The target was dihydrodipicolinate reductase from Pseudooceanicola marinus.

Target sequence: MSLSHHTVPHGLCALACLAFLSPPAEASDTHTISNRNDFVALVAGAQLSALGVTMRIDGDGRIRGEMLGTGLSGRWHWRDDLFCRQLSWGDRRSKEECQTVTLISQTLRFTSDAGEGQSKDFWLRR

Starting nanobody, numbered sequentially along the chain: QVQLQESGGGLVQAGGSLRLSCAASERIDSFDFVGWFRQGPGKEREFAAAISWDEDKVYYADSVKGRFTISRDNDKNTVYLQMNSLKPDDTAVYYCAAIYMDPVKKEDALVPTVYWGQGTQVTVSS

Modelled complex:
């Protein structure tokens, strides 16, 4: 049919689209990490930081870092869509925990109980 | 919820000493650690010192080792930070922190839970 100006639906689409394009709102990019290869690509060579904690997650299943000035180490593997890991710090040793992983901008969120528990956030730094 | 009250901050010349105190509303041996973090102008909050519930285990950031000494008095429910040989770079707000972490609990495996005091300003002039 006609491309004429009188067939524009009450202007809503054109002007509304332009109006909602104006601000780059917070560039929050939320992405659930669902497989091992994507996870490794994300964390390889990166430092994960939180208050009092730094760590690196290696593609070979190691975790290395520091917490409160003391060495932190661990092992991890990927199971289904979950990051499963066990940590050691000083003479303390955790049980294995399996977590969902969500990337939010430069923040990596690990959520306990396969996504039903509490979350802990780490800043990714290169 | 634990409440932490810092005292002992102030203005001191380089080379001088200060002693910070942190009084807790609960017995400090109910936490895994009690300690101090600091935040200097334009910097992120960083770990300074912590003491475990038994005094055989003290932890220091490299930047303060040999100059700062953490101690506790369980009867007074208080943790101390003796700061000697102070430098202008030690200028910061010093925060008392009560740290609960249990490597066998799934929620704390990567990041400790930290309860903060309100902070006390330390200013080291040259």
């Amino acid at each position: 049919m006609s491309l004429s100006h009188h067939t524009v639906p009450h202007g809503l689409c054109a002007l509304a689209c332009l109006a909602f394009l104006s601000p780059p709102a917070e560039a929050s990019d939320t992405h659930t990490i669902s497989n091992r290869n994507d996870f490794v690509a994300l964390v390889a060579g990166a430092q994960l930081s939180a208050l009092g904690v730094t760590m690196r997650i290696d593609g070979d299943g190691r975790i290395r870092g520091e917490m409160l000035g003391t060495g932190l180490s661990g092992r991890w593997h990927w199971r289904d869509d979950l990051f499963c890991r066990q940590l050691s710090w000083g003479d303390r040793r955790s049980k294995e925990e399996c977590q969902t992983v969500t990337l939010i901008s430069q923040t990596l969120r690990f959520t306990s109980d396969a996504g039903e528990g509490q979350s802990k956030d780490f800043w990714l730094r290169r | 919820q634990v409440q932490l009250q810092e005292s002992g901050g102030g203005l001191v010349q380089a080379g001088g000493s200060l002693r910070l105190s942190c009084a807790a509303s609960e017995r400090i041996d109910s936490f895994d650690f009690v300690g101090w973090f600091r935040q200097g102008p334009g910097k992120e909050r960083e770990f300074a010192a912590a003491i475990s519930w038994d005094e055989d285990k003290v932890y220091y950031a490299d930047s303060v080792k040999g100059r700062f000494t953490i101690s506790r008095d369980n009867d007074k429910n208080t943790v101390y930070l003796q700061m000697n040989s102070l430098k202008p770079d030690d200028t910061a707000v010093y925060y008392c922190a009560a740290i609960y972490m249990d490597p066998v609990k799934k929620e704390d495996a990567l990041v400790p839970t930290v309860y903060w005091g309100q902070g006390t300003q330390v200013t080291v002039s040259s």

All structures and binding effects here are computed estimates that experiments would have to confirm.

The first variant, Phe33Leu in the binder's CDR1, was predicted to bind about as well as the starting design. The phenylalanine ring had rested against the target's Leu68 and Trp89, whereas leucine only grazed them. A smaller hydrophobic side chain could apparently stand in, but it offered no gain, so Phe33 stayed.

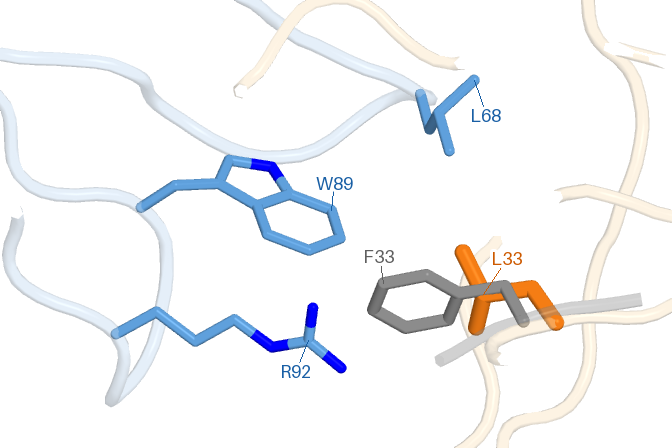
Phe33Leu, with the old side chain in gray, the new one in orange, and target residues Leu68, Trp89 and Arg92 in blue. Dashes in these pictures mark polar contacts in a single prediction; the description keeps to bonds found in a majority of the models.

Putting Phe33Ser into the binder was expected to make binding weaker. No reliable pose emerged, so there were no new contacts to compare. Serine is small and polar, and it probably could not cover the greasy surface of target Leu68 and Trp89 as the ring had. The mutation was dropped.

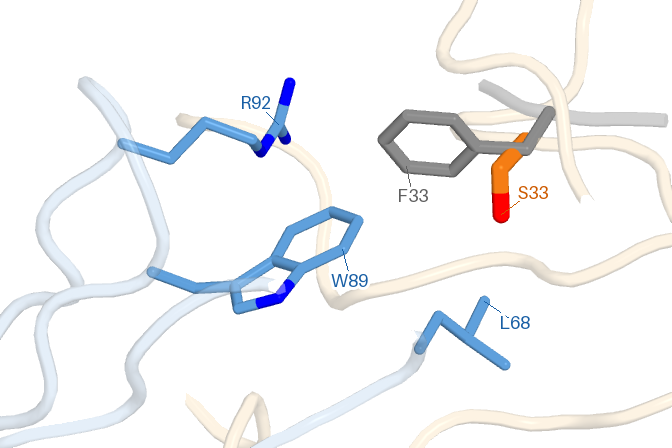
Phe33Ser, shown with target residues Leu68, Trp89 and Arg92.

The Lys57Leu variant, in CDR2, was predicted to associate less readily than the starting design. Lys57 had formed a salt bridge with the target's Asp91, which uncharged leucine cannot do. Losing that pairing is a plausible cause, although the variant could not be placed on the target with confidence. Lys57 was retained.

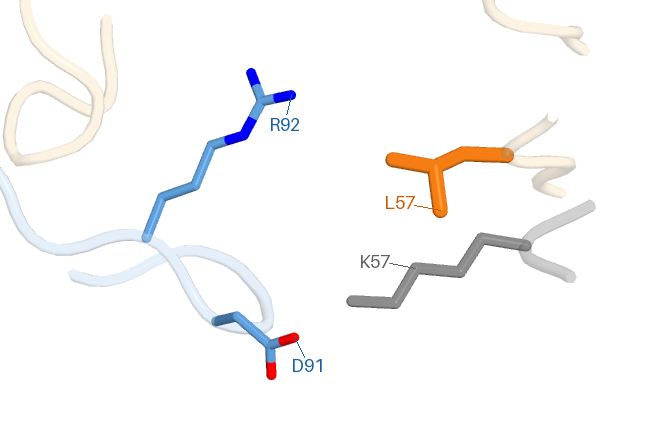
Lys57Leu, shown with target residues Asp91 and Arg92.

With Pro112Leu in CDR3, modelled binding rose. Proline had lain against target Val53 and Met67, while leucine lay against Met67 and Leu68. The pose also shifted, bringing binder Met101 onto target Arg92 and binder Val114 onto target Leu51. Because proline restricts the backbone, the benefit may have come from letting the loop settle differently as much as from leucine itself. This became the best design so far.

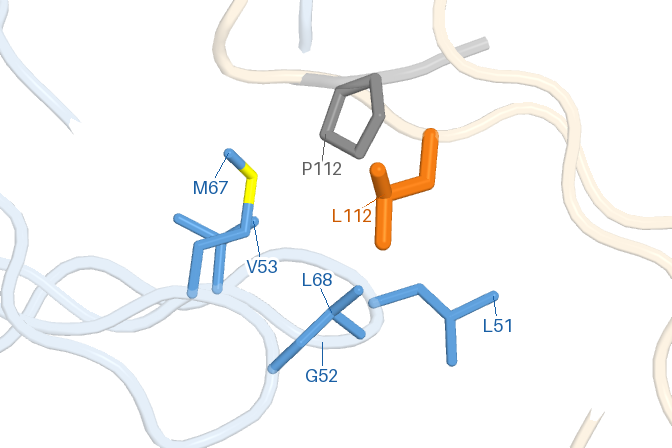
Pro112Leu, shown with target residues Leu51, Gly52, Val53, Met67 and Leu68.

Leu110Gly, also in CDR3, gave a binder computed to be on par with the best design so far. Leu110 had nestled among the target's Met55, Leu72, Leu87 and Phe122, and glycine merely brushed target Met67 and Leu87. Removing so much hydrophobic packing would usually cost something, and the contacts did not explain why it was tolerated. Leu110 stayed.

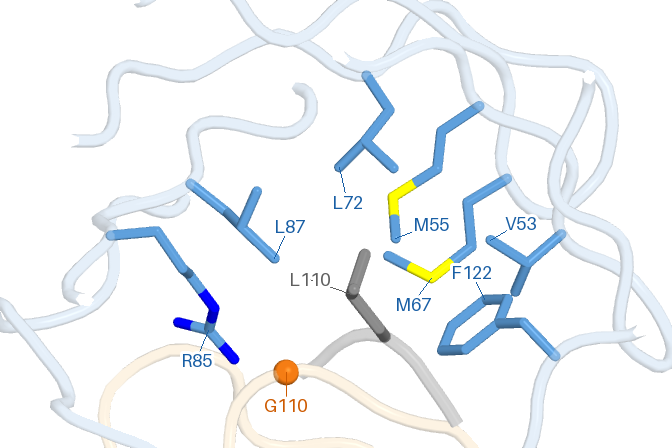
Leu110Gly, shown with target residues including Met55, Met67, Leu72, Leu87 and Phe122.

Adding Leu112Arg was expected to make little difference to binding. Arginine traded leucine's contacts with target Met67 and Leu68 for packing and a hydrogen bond with target Gln118. Next door, binder Val111 gained contact with target Met67 and a backbone hydrogen bond to target Lys120. That such different side chains performed alike suggests that removing proline was what had mattered. Leucine was kept.

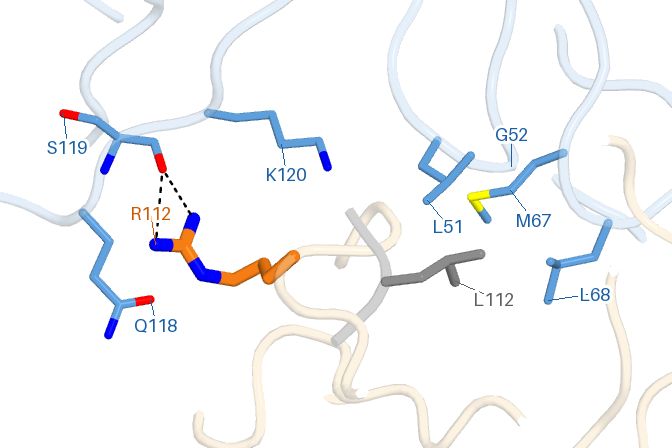
Leu112Arg, shown with target residues including Met67, Leu68, Gln118 and Lys120.

The Asp108Asn variant was predicted to associate about as readily as the best design so far. This CDR3 aspartate had made only glancing contact with the target's Lys120, and asparagine found no lasting partner. The negative charge seemed to contribute little, and the mutation was not carried forward.

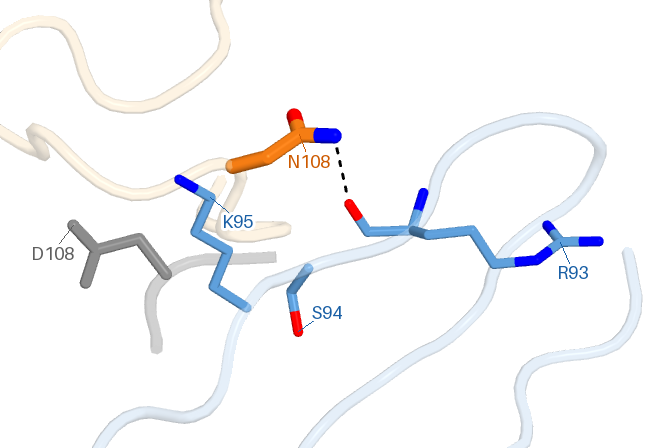
Asp108Asn, with the old binder laid onto the new pose beside target residues Arg93, Ser94 and Lys95.

Leu110Pro was tried, and modelled binding held steady. Proline kept contact with target Leu87 but gave up Met55, Leu72 and Phe122. Together with the glycine result, this suggested that the binder did not depend on a large side chain at position 110, however well seated leucine looked. The design stayed as it was.

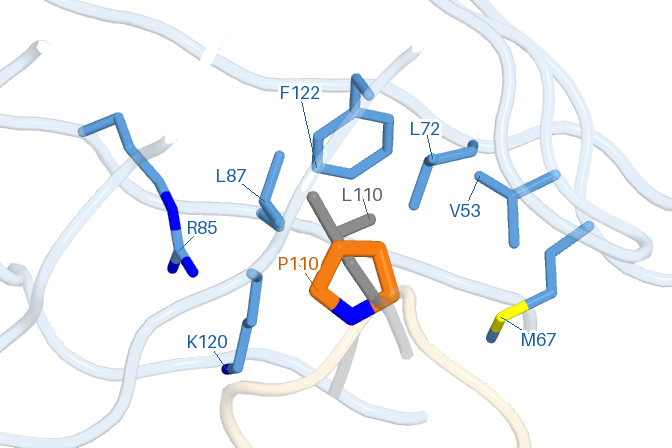
Leu110Pro, shown with target residues including Met67, Leu72, Leu87 and Phe122.

For Asp108Glu, predicted affinity was level with the best design so far. Where aspartate had skimmed target Lys120, the longer glutamate brought its negative charge near the target's Glu97. Like charges repel, but a flexible side chain with access to water may soften that penalty. Asp108 remained.

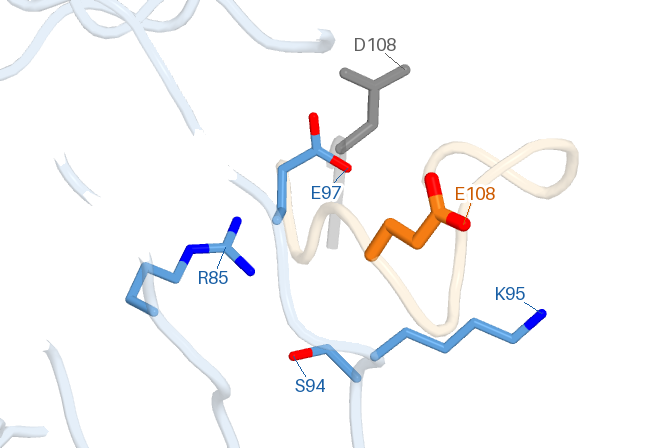
Asp108Glu, with the old binder laid onto the new pose beside target residues Arg85, Ser94, Lys95 and Glu97.

Adding Lys106Gly in CDR3 was expected to make binding tighter. Neither the lysine nor the glycine held a stable contact with the target, but binder Leu112 gained packing against target Gly52 and Val53. The effect was therefore probably indirect, perhaps because glycine allows backbone angles that helped the loop seat itself. The mutation joined Pro112Leu in the best design so far.

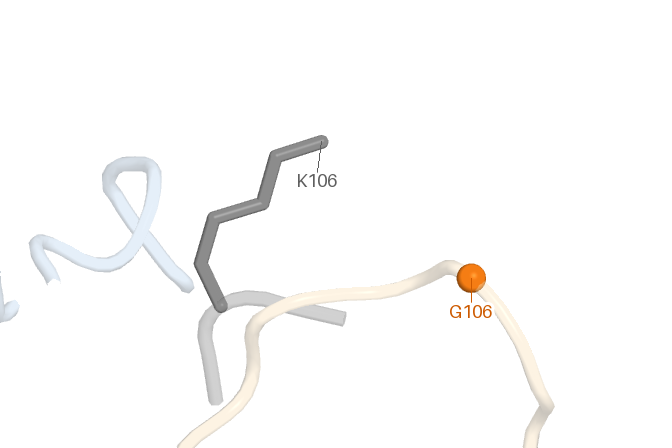
Lys106Gly, with the old binder laid onto the new pose and no target residue near enough to draw.

The Phe33Ile variant was predicted to associate far less readily than the best design so far. Isoleucine scarcely reached target Leu68 and Trp89, which the ring had covered. Binder Phe37 and Leu112 lost contact with target Gly52, and binder Met101 lost target Met67, although binder Lys105 gained a salt bridge to target Asp113. Leucine had been tolerated here with similarly light contact, so isoleucine's branching next to the backbone may have been the problem. The two were tested in different backgrounds, however, which leaves that uncertain. Phe33 stayed.

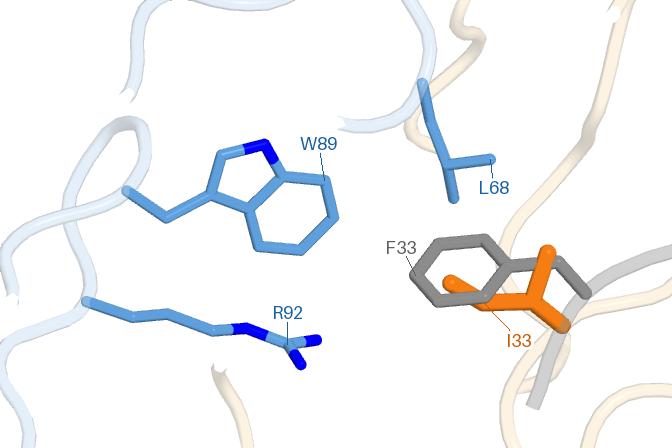
Phe33Ile, shown with target residues Leu68, Trp89 and Arg92.

With Val114Tyr in CDR3, computed binding improved. Valine had by then no persistent target contact, whereas tyrosine lay against the target's Leu51 and hydrogen-bonded to its backbone. A long aromatic side chain with a hydroxyl suits a spot offering both a greasy surface and an available backbone group. That apparently outweighed the loss of contacts between binder Met101 and target Met67, and between binder Leu112 and target Gly52 and Val53. The mutation was carried forward.

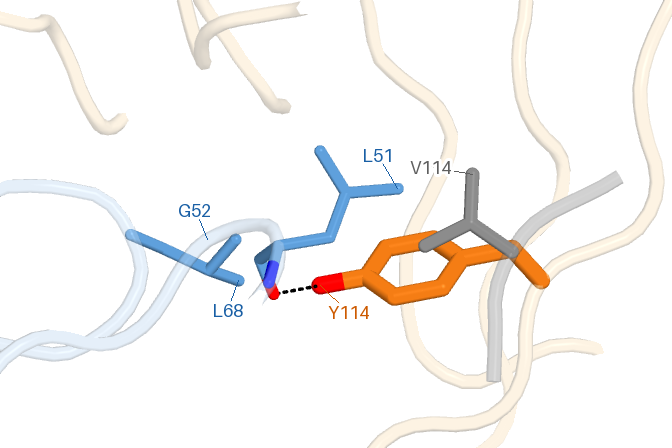
Val114Tyr, shown with target residues Leu51, Gly52 and Leu68.

Lys105Gly left predicted affinity on par with the best design so far. Neither residue at this CDR3 position engaged the target consistently. Glycine had helped at the neighboring position, so extra flexibility did not seem to be a general remedy for this loop. Lys105 was retained.

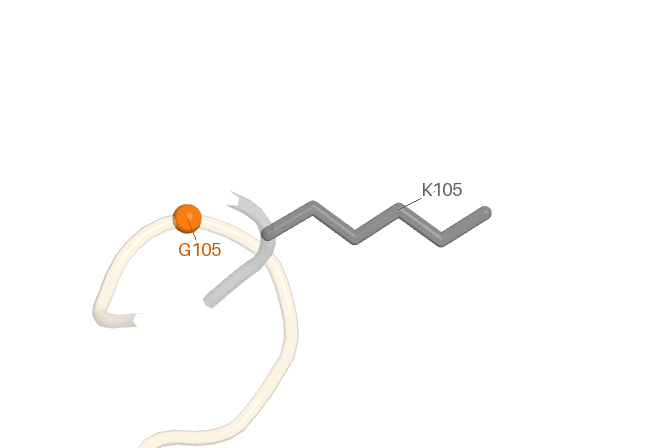
Lys105Gly, with no target residue near enough to draw.

Introducing Met101Val in CDR3 was expected to make binding much weaker. Methionine had stretched across the target's Trp89 and Arg92, while valine reached only Arg92, and binder Phe37 lost its contact with target Gly52. The short, branched valine probably lacked the reach to meet the tryptophan ring. The mutation was discarded.

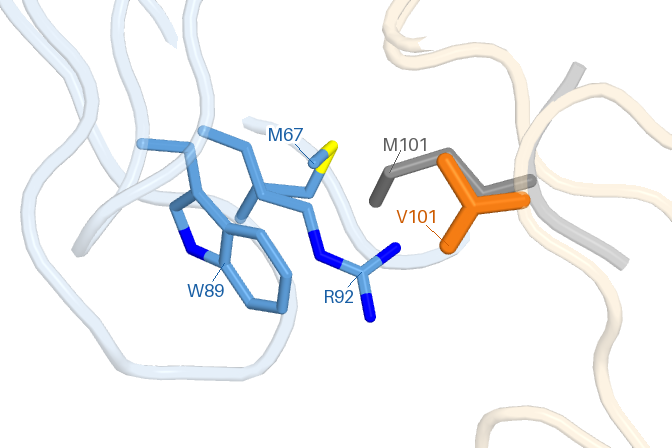
Met101Val, shown with target residues Met67, Trp89 and Arg92.

The Tyr114Thr variant was modelled as associating less readily than the best design so far. Threonine kept neither the packing against target Leu51 nor the hydrogen bond to its backbone. Binder Met101 and Leu112 regained target Met67 and Val53 respectively, but this evidently did not compensate. Threonine has a hydroxyl yet is about the size of valine, which suggests that tyrosine's length and ring mattered. Tyr114 stayed.

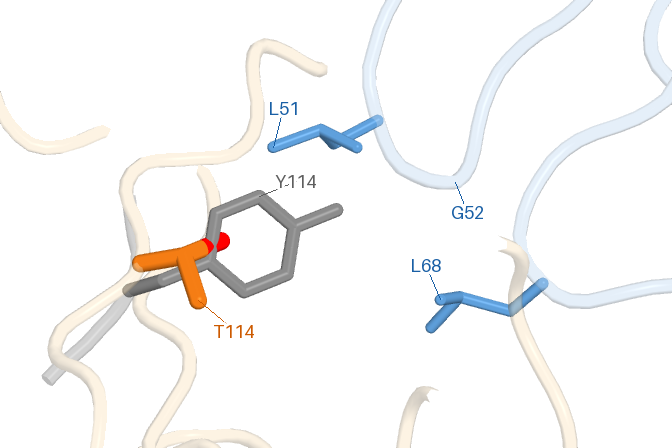
Tyr114Thr, shown with target residues Leu51, Gly52 and Leu68.

Tyr59Ile was tried in CDR2, and predicted binding dropped sharply. Tyrosine had leaned on both Leu68 and Trp89 of the target, while isoleucine touched only Trp89. Binder Phe37 also lost target Gly52. A like-charge approach between binder Asp62 and target Glu66 disappeared, without rescuing the variant. The broad ring probably spanned this patch in a way isoleucine could not, and Tyr59 was kept.

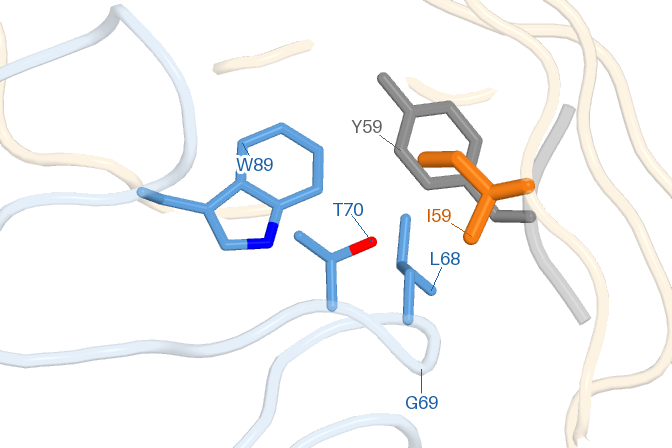
Tyr59Ile, shown with target residues Leu68, Gly69, Thr70 and Trp89.

Val111Glu in CDR3 gave a binder computed to be about as tight as the best design so far. Valine had only brushed the target's Arg85 and Lys120, and glutamate formed a salt bridge with that arginine. Meanwhile, the bridge between binder Glu44 and target Arg125 was lost, so the gain and loss may have cancelled. Val111 remained.

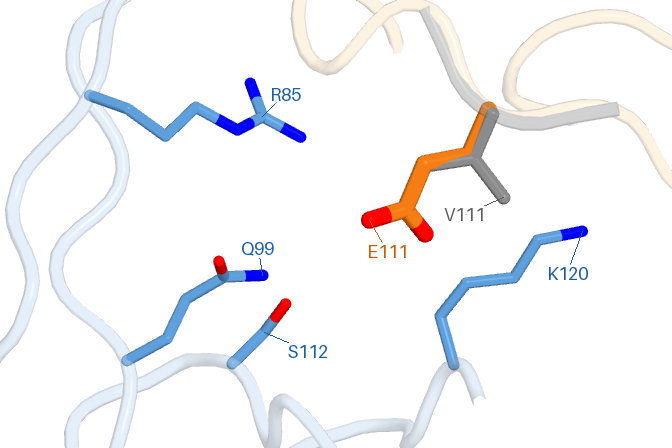
Val111Glu, shown with target residues Arg85, Gln99, Ser112 and Lys120.

Adding Asp32Tyr in CDR1 was expected to make binding far weaker. Aspartate had been in faint contact with target Arg92, and tyrosine settled against both Trp89 and Arg92. However, binder Met101 lost those same partners, and binder Leu110 lost target Ser88. The new ring seems to have displaced Met101 from a more valuable interaction, so the mutation was not kept.

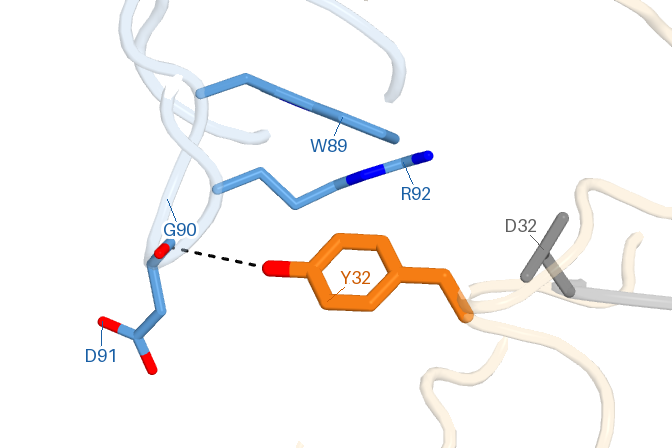
Asp32Tyr, shown with target residues Trp89, Gly90, Asp91 and Arg92.

The best design overall combined Pro112Leu, Lys106Gly and Val114Tyr. It was predicted to bind far better than the starting nanobody, and its interface was modelled with confidence.

Final sequence: QVQLQESGGGLVQAGGSLRLSCAASERIDSFDFVGWFRQGPGKEREFAAAISWDEDKVYYADSVKGRFTISRDNDKNTVYLQMNSLKPDDTAVYYCAAIYMDPVKGEDALVLTYYWGQGTQVTVSS

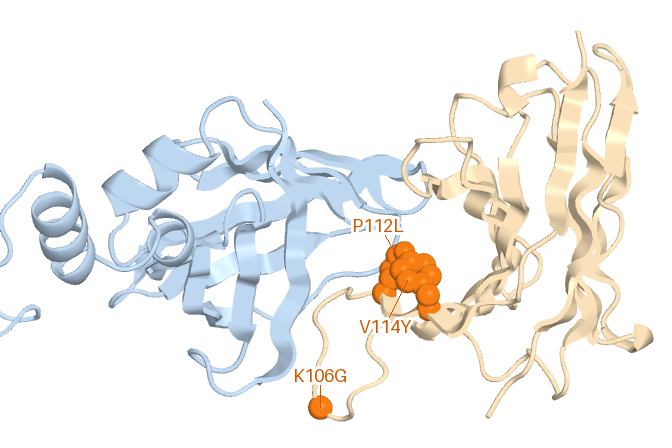
The final complex, with the target in pale blue, the binder in pale orange, and the Pro112Leu, Lys106Gly and Val114Tyr changes as orange spheres.

For this target, the predictions favored a binder that covered the hydrophobic surface around target Leu68 and Trp89. That meant aromatic rings at binder positions 33 and 59 and a long, flexible methionine at 101, with Lys57 supplying a positive charge for target Asp91. At the target's Leu51, they favored a tyrosine at binder position 114, able to both pack and reach the backbone. Binder framework residues Phe37, Arg45 and Trp116 also met target Leu51, and binder Phe47 met target Leu68, though none of these was mutated. Within CDR3, leucine or arginine suited position 112 better than proline, and glycine suited 106 better than lysine, possibly through loop shape.

The predictions argued against serine or isoleucine at binder position 33, leucine at 57, isoleucine at 59, short branched residues at 101 or 114, and a bulky ring at 32 that competed with Met101. Binder positions 105, 108, 110 and 111 accepted the substitutions tried, with no clear predicted gain or loss.